Mutations in a nanobody designed against an Rha family transcriptional regulator

The target was an Rha family transcriptional regulator from Aquitalea sp. USM4, possibly a single domain of it.

Target sequence: MEPIDKAISLAGNPTRLAKLVGLSQPTVRAWKLREKRIEADNVLKVSAALGYQVTPHELRPDIYPFETDAIPHEFREVLKEGK

Starting nanobody, numbered sequentially along the chain: QVQLVESGGGLVQAGGSLRLSCTASGRTSNILATAWFRQAPGKERDRVSAISGDGSVTWYHDSVKGRFTISRDNAKNTVYLQMNSLKPEDTAVYYCAALVFDDGVPPRAKLYWGQGTQVTVSS

Here is the predicted structure of the unmutated complex.
Amino acid sequence: MEPIDKAISLAGNPTRLAKLVGLSQPTVRAWKLREKRIEADNVLKVSAALGYQVTPHELRPDIYPFETDAIPHEFREVLKEGK
Amino acid sequence: QVQLVESGGGLVQAGGSLRLSCTASGRTSNILATAWFRQAPGKERDRVSAISGDGSVTWYHDSVKGRFTISRDNAKNTVYLQMNSLKPEDTAVYYCAALVFDDGVPPRAKLYWGQGTQVTVSS
């Protein structure tokens, strides 16, 4: 599953993800349809609002090149489950 | 910058309930999510629960699922943790923490902490 599809699923649907981060539904739909890449500000907003269940690295590895980039230390322990 | 004040802690018998509150002030419009953490003496600080800024997405540690409920009242800038069926193992200092958008290059979330509130569950 692509990271943006996972984020939409965690929120419920594109409309709910848009509300979660204060954006329009058409903006989120453009991401879902791969018409636009999610922008850096919106990567952070989506990822943090979902408790980092989808990471900034997963959404934009070109902006956040390391797996734990932009994730506070206290949230990284969840991501290292199984390690 | 954001300031957080926890309240609602105290002493309760096992099986009882408490409701913690975390009230935010300052630049609260940039809060992306709020989480409750707890730390027992001699242990690491653990994440207990989290809620998104609009309240639509929640997360619970497995040890509290079904017993604890996180919620928010955005009009009051307050997040609640309803703790039911409390066990002695829930004894800890409970901290709320806010993930706040920080417009950097690239953007980041800063984590702001309250001072904590003690919860003690006796047998």

All structures and binding effects described here came from computation, and none from measurement.

The first design carried p.Ala33Tyr, in CDR1 of the nanobody, and came out behind the starting design in the prediction. The alanine had only grazed target Ala48 and Ala49, and with tyrosine the complex could not be modelled with confidence. A large aromatic ring may not have fitted so close to the target's helix. The starting design remained the running best.

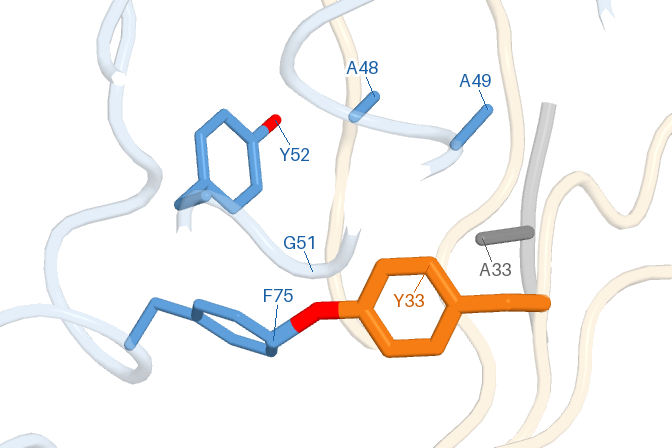
Close-up of p.Ala33Tyr with target Ala48, Ala49, Tyr52 and Phe75, showing the old side chain in gray, the new one in orange and target residues in blue. In every panel, a dashed line is a polar contact in that particular model; a bond that most other predictions lack is treated as absent in the text.

With p.Leu111Ala in CDR3, the prediction put the design behind the running best. The leucine had rested against target Pro72, Glu74 and Phe75, whereas the alanine variant had no reliable docking arrangement. Cutting the side chain to a methyl group probably left this largely nonpolar patch poorly covered.

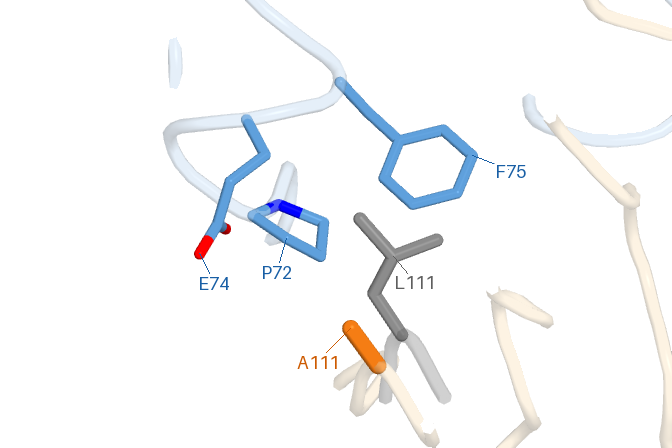
The p.Leu111Ala mutation beside target Pro72, Glu74 and Phe75.

At the same position, p.Leu111Met also came out behind in the prediction. Methionine is hydrophobic and close to leucine in size, yet its complex was too uncertain for contacts to be read. Nonpolar character alone seemed insufficient, and leucine's branched, less flexible shape may have suited target Pro72 and Phe75 better. Leu111 stayed.

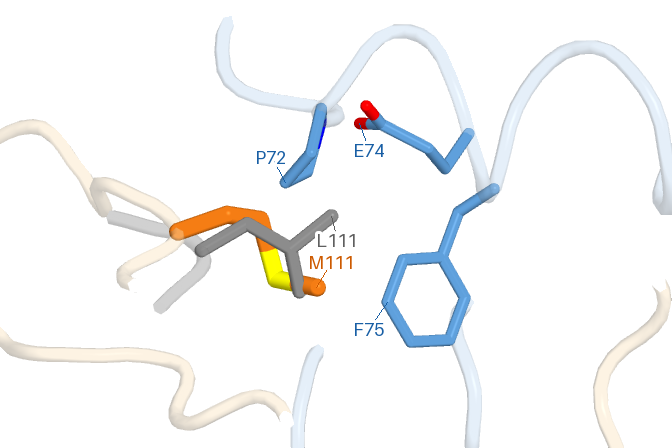
Target Pro72, Glu74 and Phe75 around the p.Leu111Met mutation.

The CDR3 mutation p.Phe101Ser left the design predicted to trail the running best. The phenylalanine ring had lain against Asp41, Leu44 and Lys45 on a target helix, and the serine variant could not be placed confidently. A small polar side chain presumably could not replace the ring's packing against the leucine and the hydrocarbon stem of the lysine.

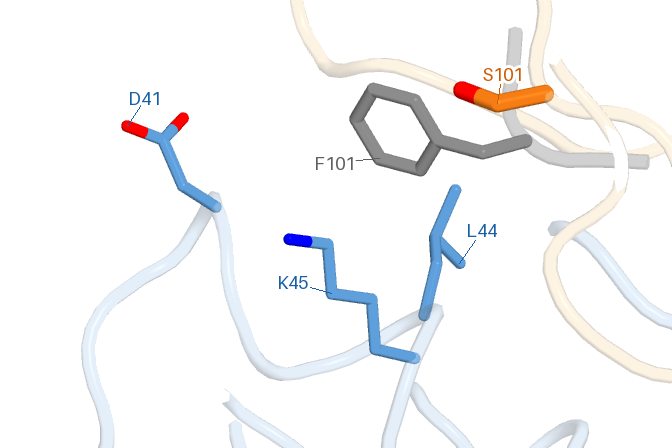
Close-up of p.Phe101Ser with target Asp41, Leu44 and Lys45.

The design with p.Phe101Trp came out far ahead in the prediction. Tryptophan met the same target residues, Asp41, Leu44 and Lys45, and its broader ring probably covered them more fully. The surrounding interface shifted too. Nanobody Leu32 gained packing on target Ala49 and lost Lys45, while nanobody Trp59 settled against target Gln53. Nanobody Leu99 and Pro106 lost their contacts with target Pro72 and Tyr64, respectively. This design became the running best.

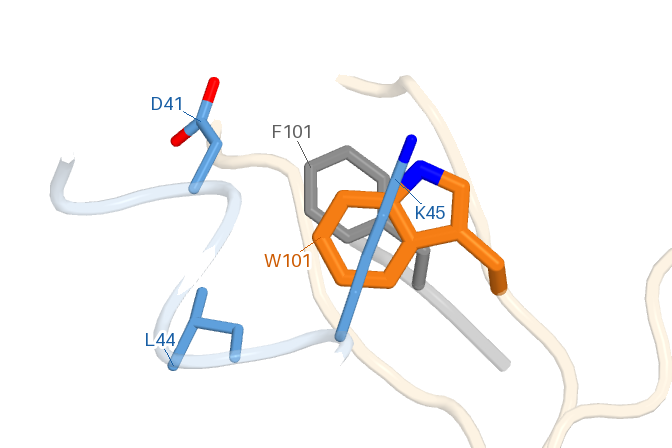
The p.Phe101Trp mutation beside target Asp41, Leu44 and Lys45.

Adding p.Thr58His, in CDR2, moved the design far ahead of the running best in the prediction. Threonine and histidine alike made only glancing contact with target Gln53, so the contacts did not explain the gain. An indirect effect on the shape of CDR2 was possible. The new running best carried p.Thr58His + p.Phe101Trp.

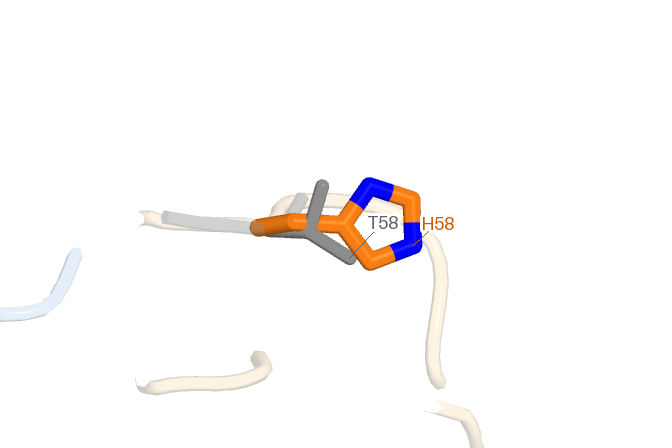
Close-up of p.Thr58His, with no target residue near enough to be drawn.

Also in CDR2, p.Gly53Trp finished about level with the running best in the prediction. Glycine had made no lasting contact, while tryptophan packed against target Leu20 and formed a hydrogen bond to its backbone. However, nanobody Asp54 lost its own packing on Leu20, and nanobody Trp101 lost target Asp41. The gains and losses may have cancelled, and Gly53 was retained.

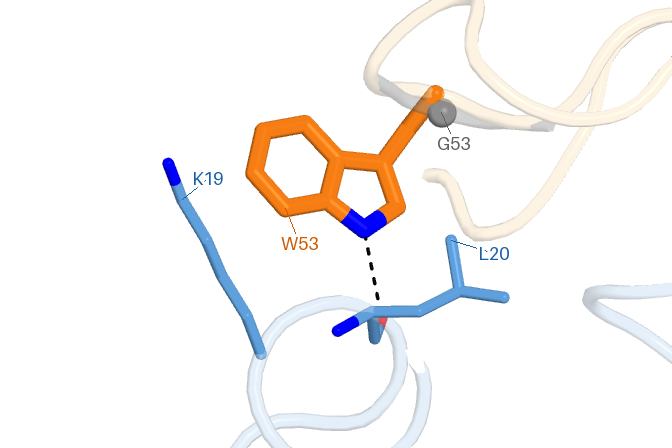
Target Lys19 and Leu20 next to the p.Gly53Trp mutation.

The prediction placed p.Leu32Phe, in CDR1, far behind the running best. Leucine had fitted against target Ala48 and Ala49, and phenylalanine gave no trustworthy model of the complex. Neighbouring alanines offer a shallow nonpolar surface, which a branched aliphatic side chain may have matched better than a rigid ring.

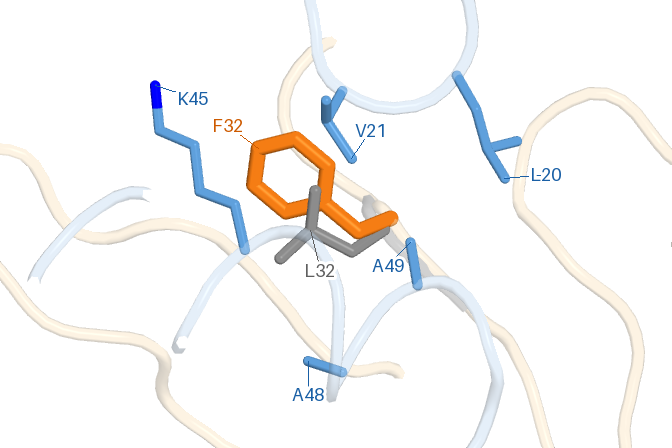
The p.Leu32Phe variant laid onto the earlier design's pose, with target Lys45, Ala48 and Ala49.

Next came p.Asp54Asn in CDR2, which fell far behind in the prediction. Aspartate had packed on target Leu20, but asparagine merely brushed Leu20 and Arg16. These side chains are similar in shape, which suggested a role for the negative charge, perhaps through attraction to the nearby target Arg16 and Lys19. No salt bridge had been seen, so this remained an inference.

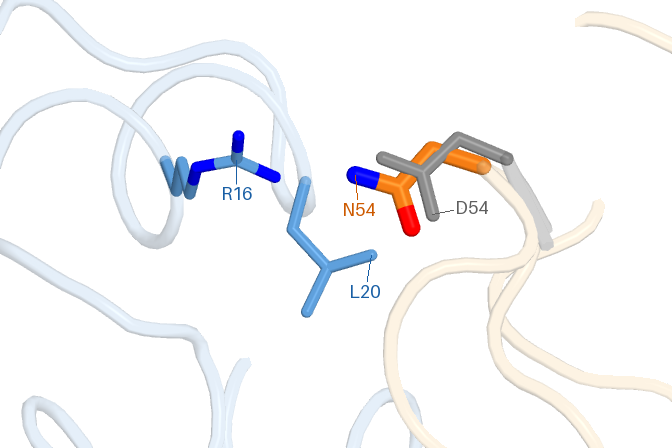
Close-up of p.Asp54Asn with target Arg16 and Leu20.

The mutation p.Leu111Ala was tried again, now on top of p.Thr58His + p.Phe101Trp, and came out behind the running best in the prediction. This time the contacts could be read. Leucine had packed on target Phe75, whereas alanine packed on Pro72 instead, and nanobody Asp54 lost target Leu20. The shorter side chain apparently could not reach the aromatic ring.

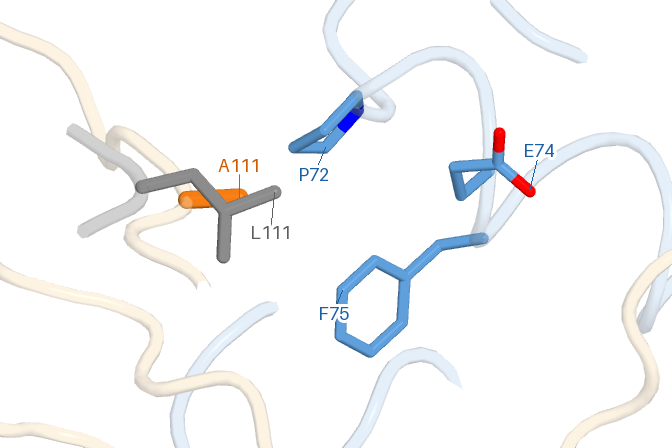
The p.Leu111Ala mutation among target Pro72, Glu74 and Phe75.

Back in CDR1, p.Ala33Gly ended up behind in the prediction. In the running best, the alanine's methyl group packed on target Ala49, and glycine kept no stable contact. Nanobody Asp54 also lost target Leu20, and nanobody Trp101 lost target Asp41. Together with the tyrosine result, this suggested that the position needed a small side chain, enough to touch the helix without crowding it.

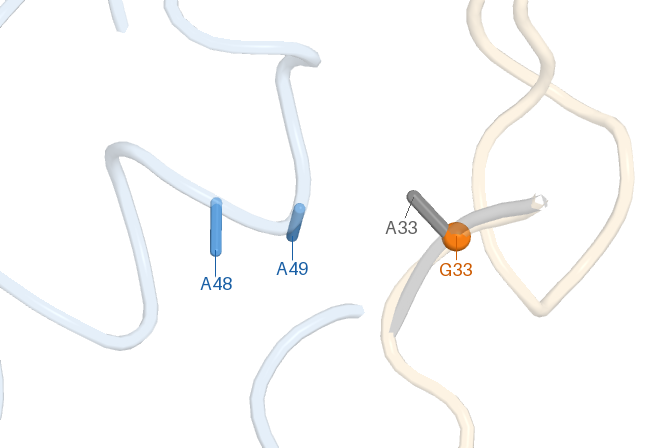
Target Ala48 and Ala49 beside the p.Ala33Gly mutation.

A design with p.Leu99Asn, in CDR3, was predicted to lie far behind the running best. Leucine had bridged target Ala48, Tyr52 and Phe75, but asparagine kept only Ala48. Nanobody Ala35 lost its packing on target Phe75 as well. A polar amide was probably a poor partner for this hydrophobic cluster, where shedding its water would be costly.

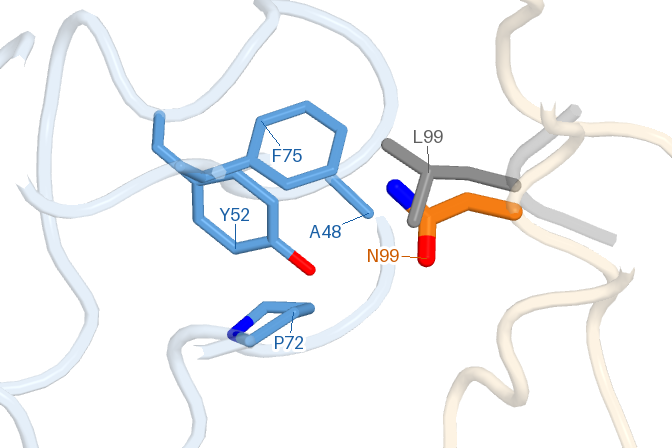
Close-up of p.Leu99Asn with target Ala48, Tyr52, Pro72 and Phe75.

For p.Leu99Ala, the prediction was likewise far behind the running best. The leucine's packing on target Ala48, Tyr52 and Phe75 gave way to a complex with no dependable arrangement. Alanine is nonpolar but short, and asparagine is longer but polar, so the site appeared to need both bulk and hydrophobicity.

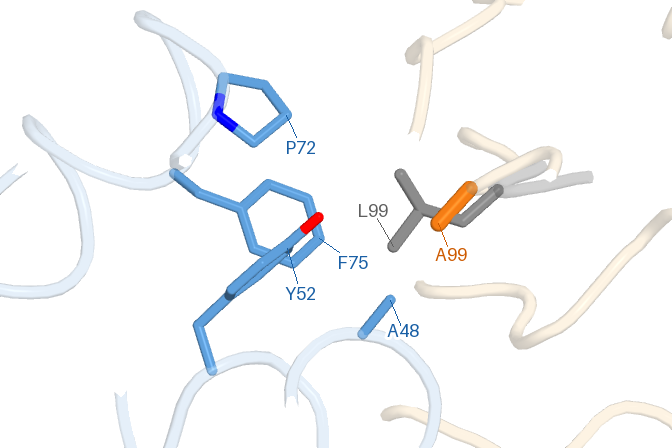
The p.Leu99Ala mutation beside target Ala48, Tyr52, Pro72 and Phe75.

In CDR2, p.Asp54Trp came out far behind in the prediction. Tryptophan packed on target Leu20 just as aspartate had. Elsewhere, nanobody Leu111 picked up target Glu74, and nanobody Pro107 lost target Asp41. These shifts did not readily explain so large a drop. Tryptophan and asparagine both removed the negative charge, however, which fitted the idea that the charge mattered.

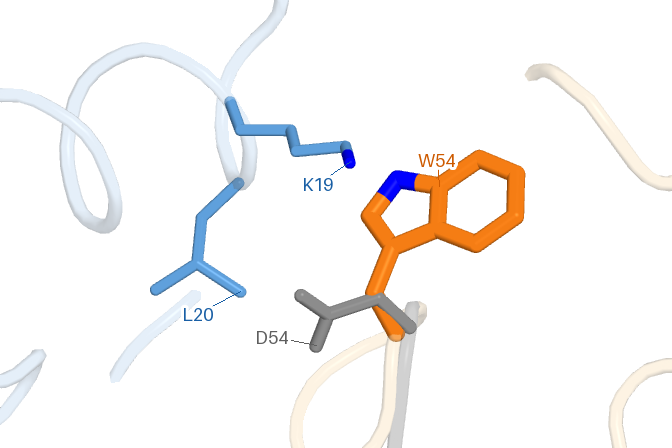
Target Lys19 and Leu20 next to the p.Asp54Trp mutation.

The CDR1 mutation p.Leu32Pro put the design far behind the running best in the prediction. Leucine had covered target Ala48 and Ala49, and the proline variant's position on the target was uncertain. Proline has less reach and constrains the backbone, so it may have both lost the packing and bent the loop. As with phenylalanine, being nonpolar was not enough.

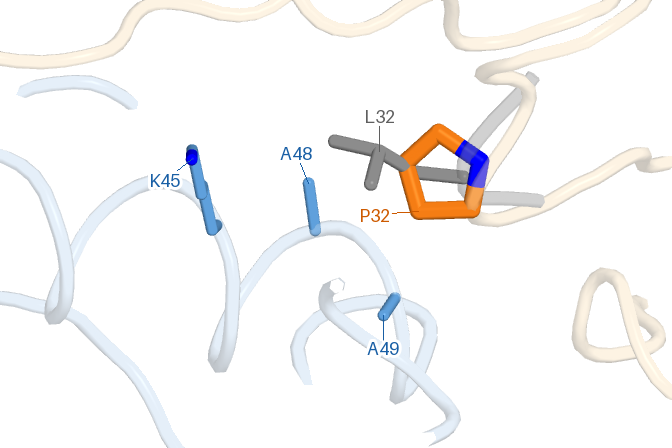
The p.Leu32Pro variant laid onto the earlier design's pose, with target Lys45, Ala48 and Ala49.

With p.Ala109Val in CDR3, the design came out ahead in the prediction. Alanine had only skimmed target Ala48 and Tyr52, while valine packed against Leu44 and Ala48. Its extra methyl groups probably filled spare room along the helix that nanobody Trp101 also contacted. The mutation was carried into the running best.

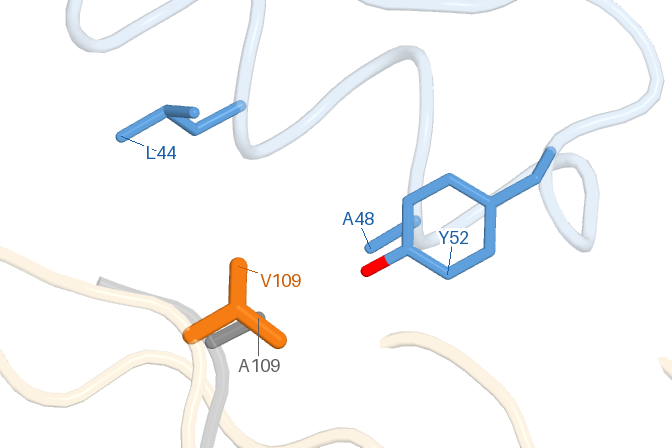
Close-up of p.Ala109Val with target Leu44, Ala48 and Tyr52.

The best design overall was p.Thr58His + p.Phe101Trp + p.Ala109Val. It came out far ahead of the starting design in the prediction, and its interface was modelled with confidence.

Final sequence: QVQLVESGGGLVQAGGSLRLSCTASGRTSNILATAWFRQAPGKERDRVSAISGDGSVHWYHDSVKGRFTISRDNAKNTVYLQMNSLKPEDTAVYYCAALVWDDGVPPRVKLYWGQGTQVTVSS

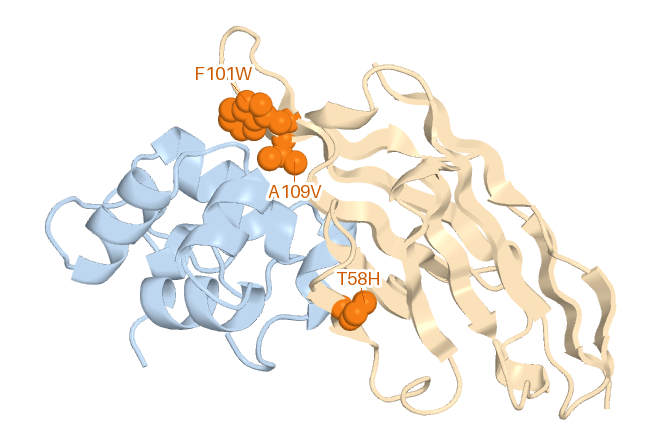
The whole final complex, with the target in pale blue, the nanobody in pale orange and the side chains that differ from the start as orange spheres.

For this target, the predictions favored closely fitted, mostly nonpolar packing along the helix from Asp41 to Leu50 and around Tyr52 and Phe75. On the nanobody, that meant a broad aromatic at position 101 against target Asp41, Leu44 and Lys45, and a valine at 109 against target Leu44 and Ala48. Leucine was preferred at nanobody position 32 for target Ala48 and Ala49, at 99 for target Ala48, Tyr52 and Phe75, and at 111 for target Phe75. Nanobody position 33 did best with a small alanine facing target Ala49. The predictions also favored aspartate at nanobody position 54, beside target Leu20, and histidine at 58, although the contacts did not show why histidine helped.

Nanobody framework residues Phe37, Arg47 and Trp113 lay against the target helix bearing Glu74, Phe75 and Val78, with Arg47 also hydrogen bonded to the backbone of target Gly51. These residues were never varied, and neither was nanobody Glu44, which remained near the like-charged target Glu77.

The predictions argued against shrinking the nanobody's packing side chains, putting polar ones at 99 or 101, placing aromatic rings at 32 or 33, using proline at 32 or methionine at 111, and removing the charge at 54. Extra bulk was favored where it seemed to extend existing nonpolar packing, as at 101 and 109, while the new contacts made at 53 came with losses elsewhere and brought no predicted gain.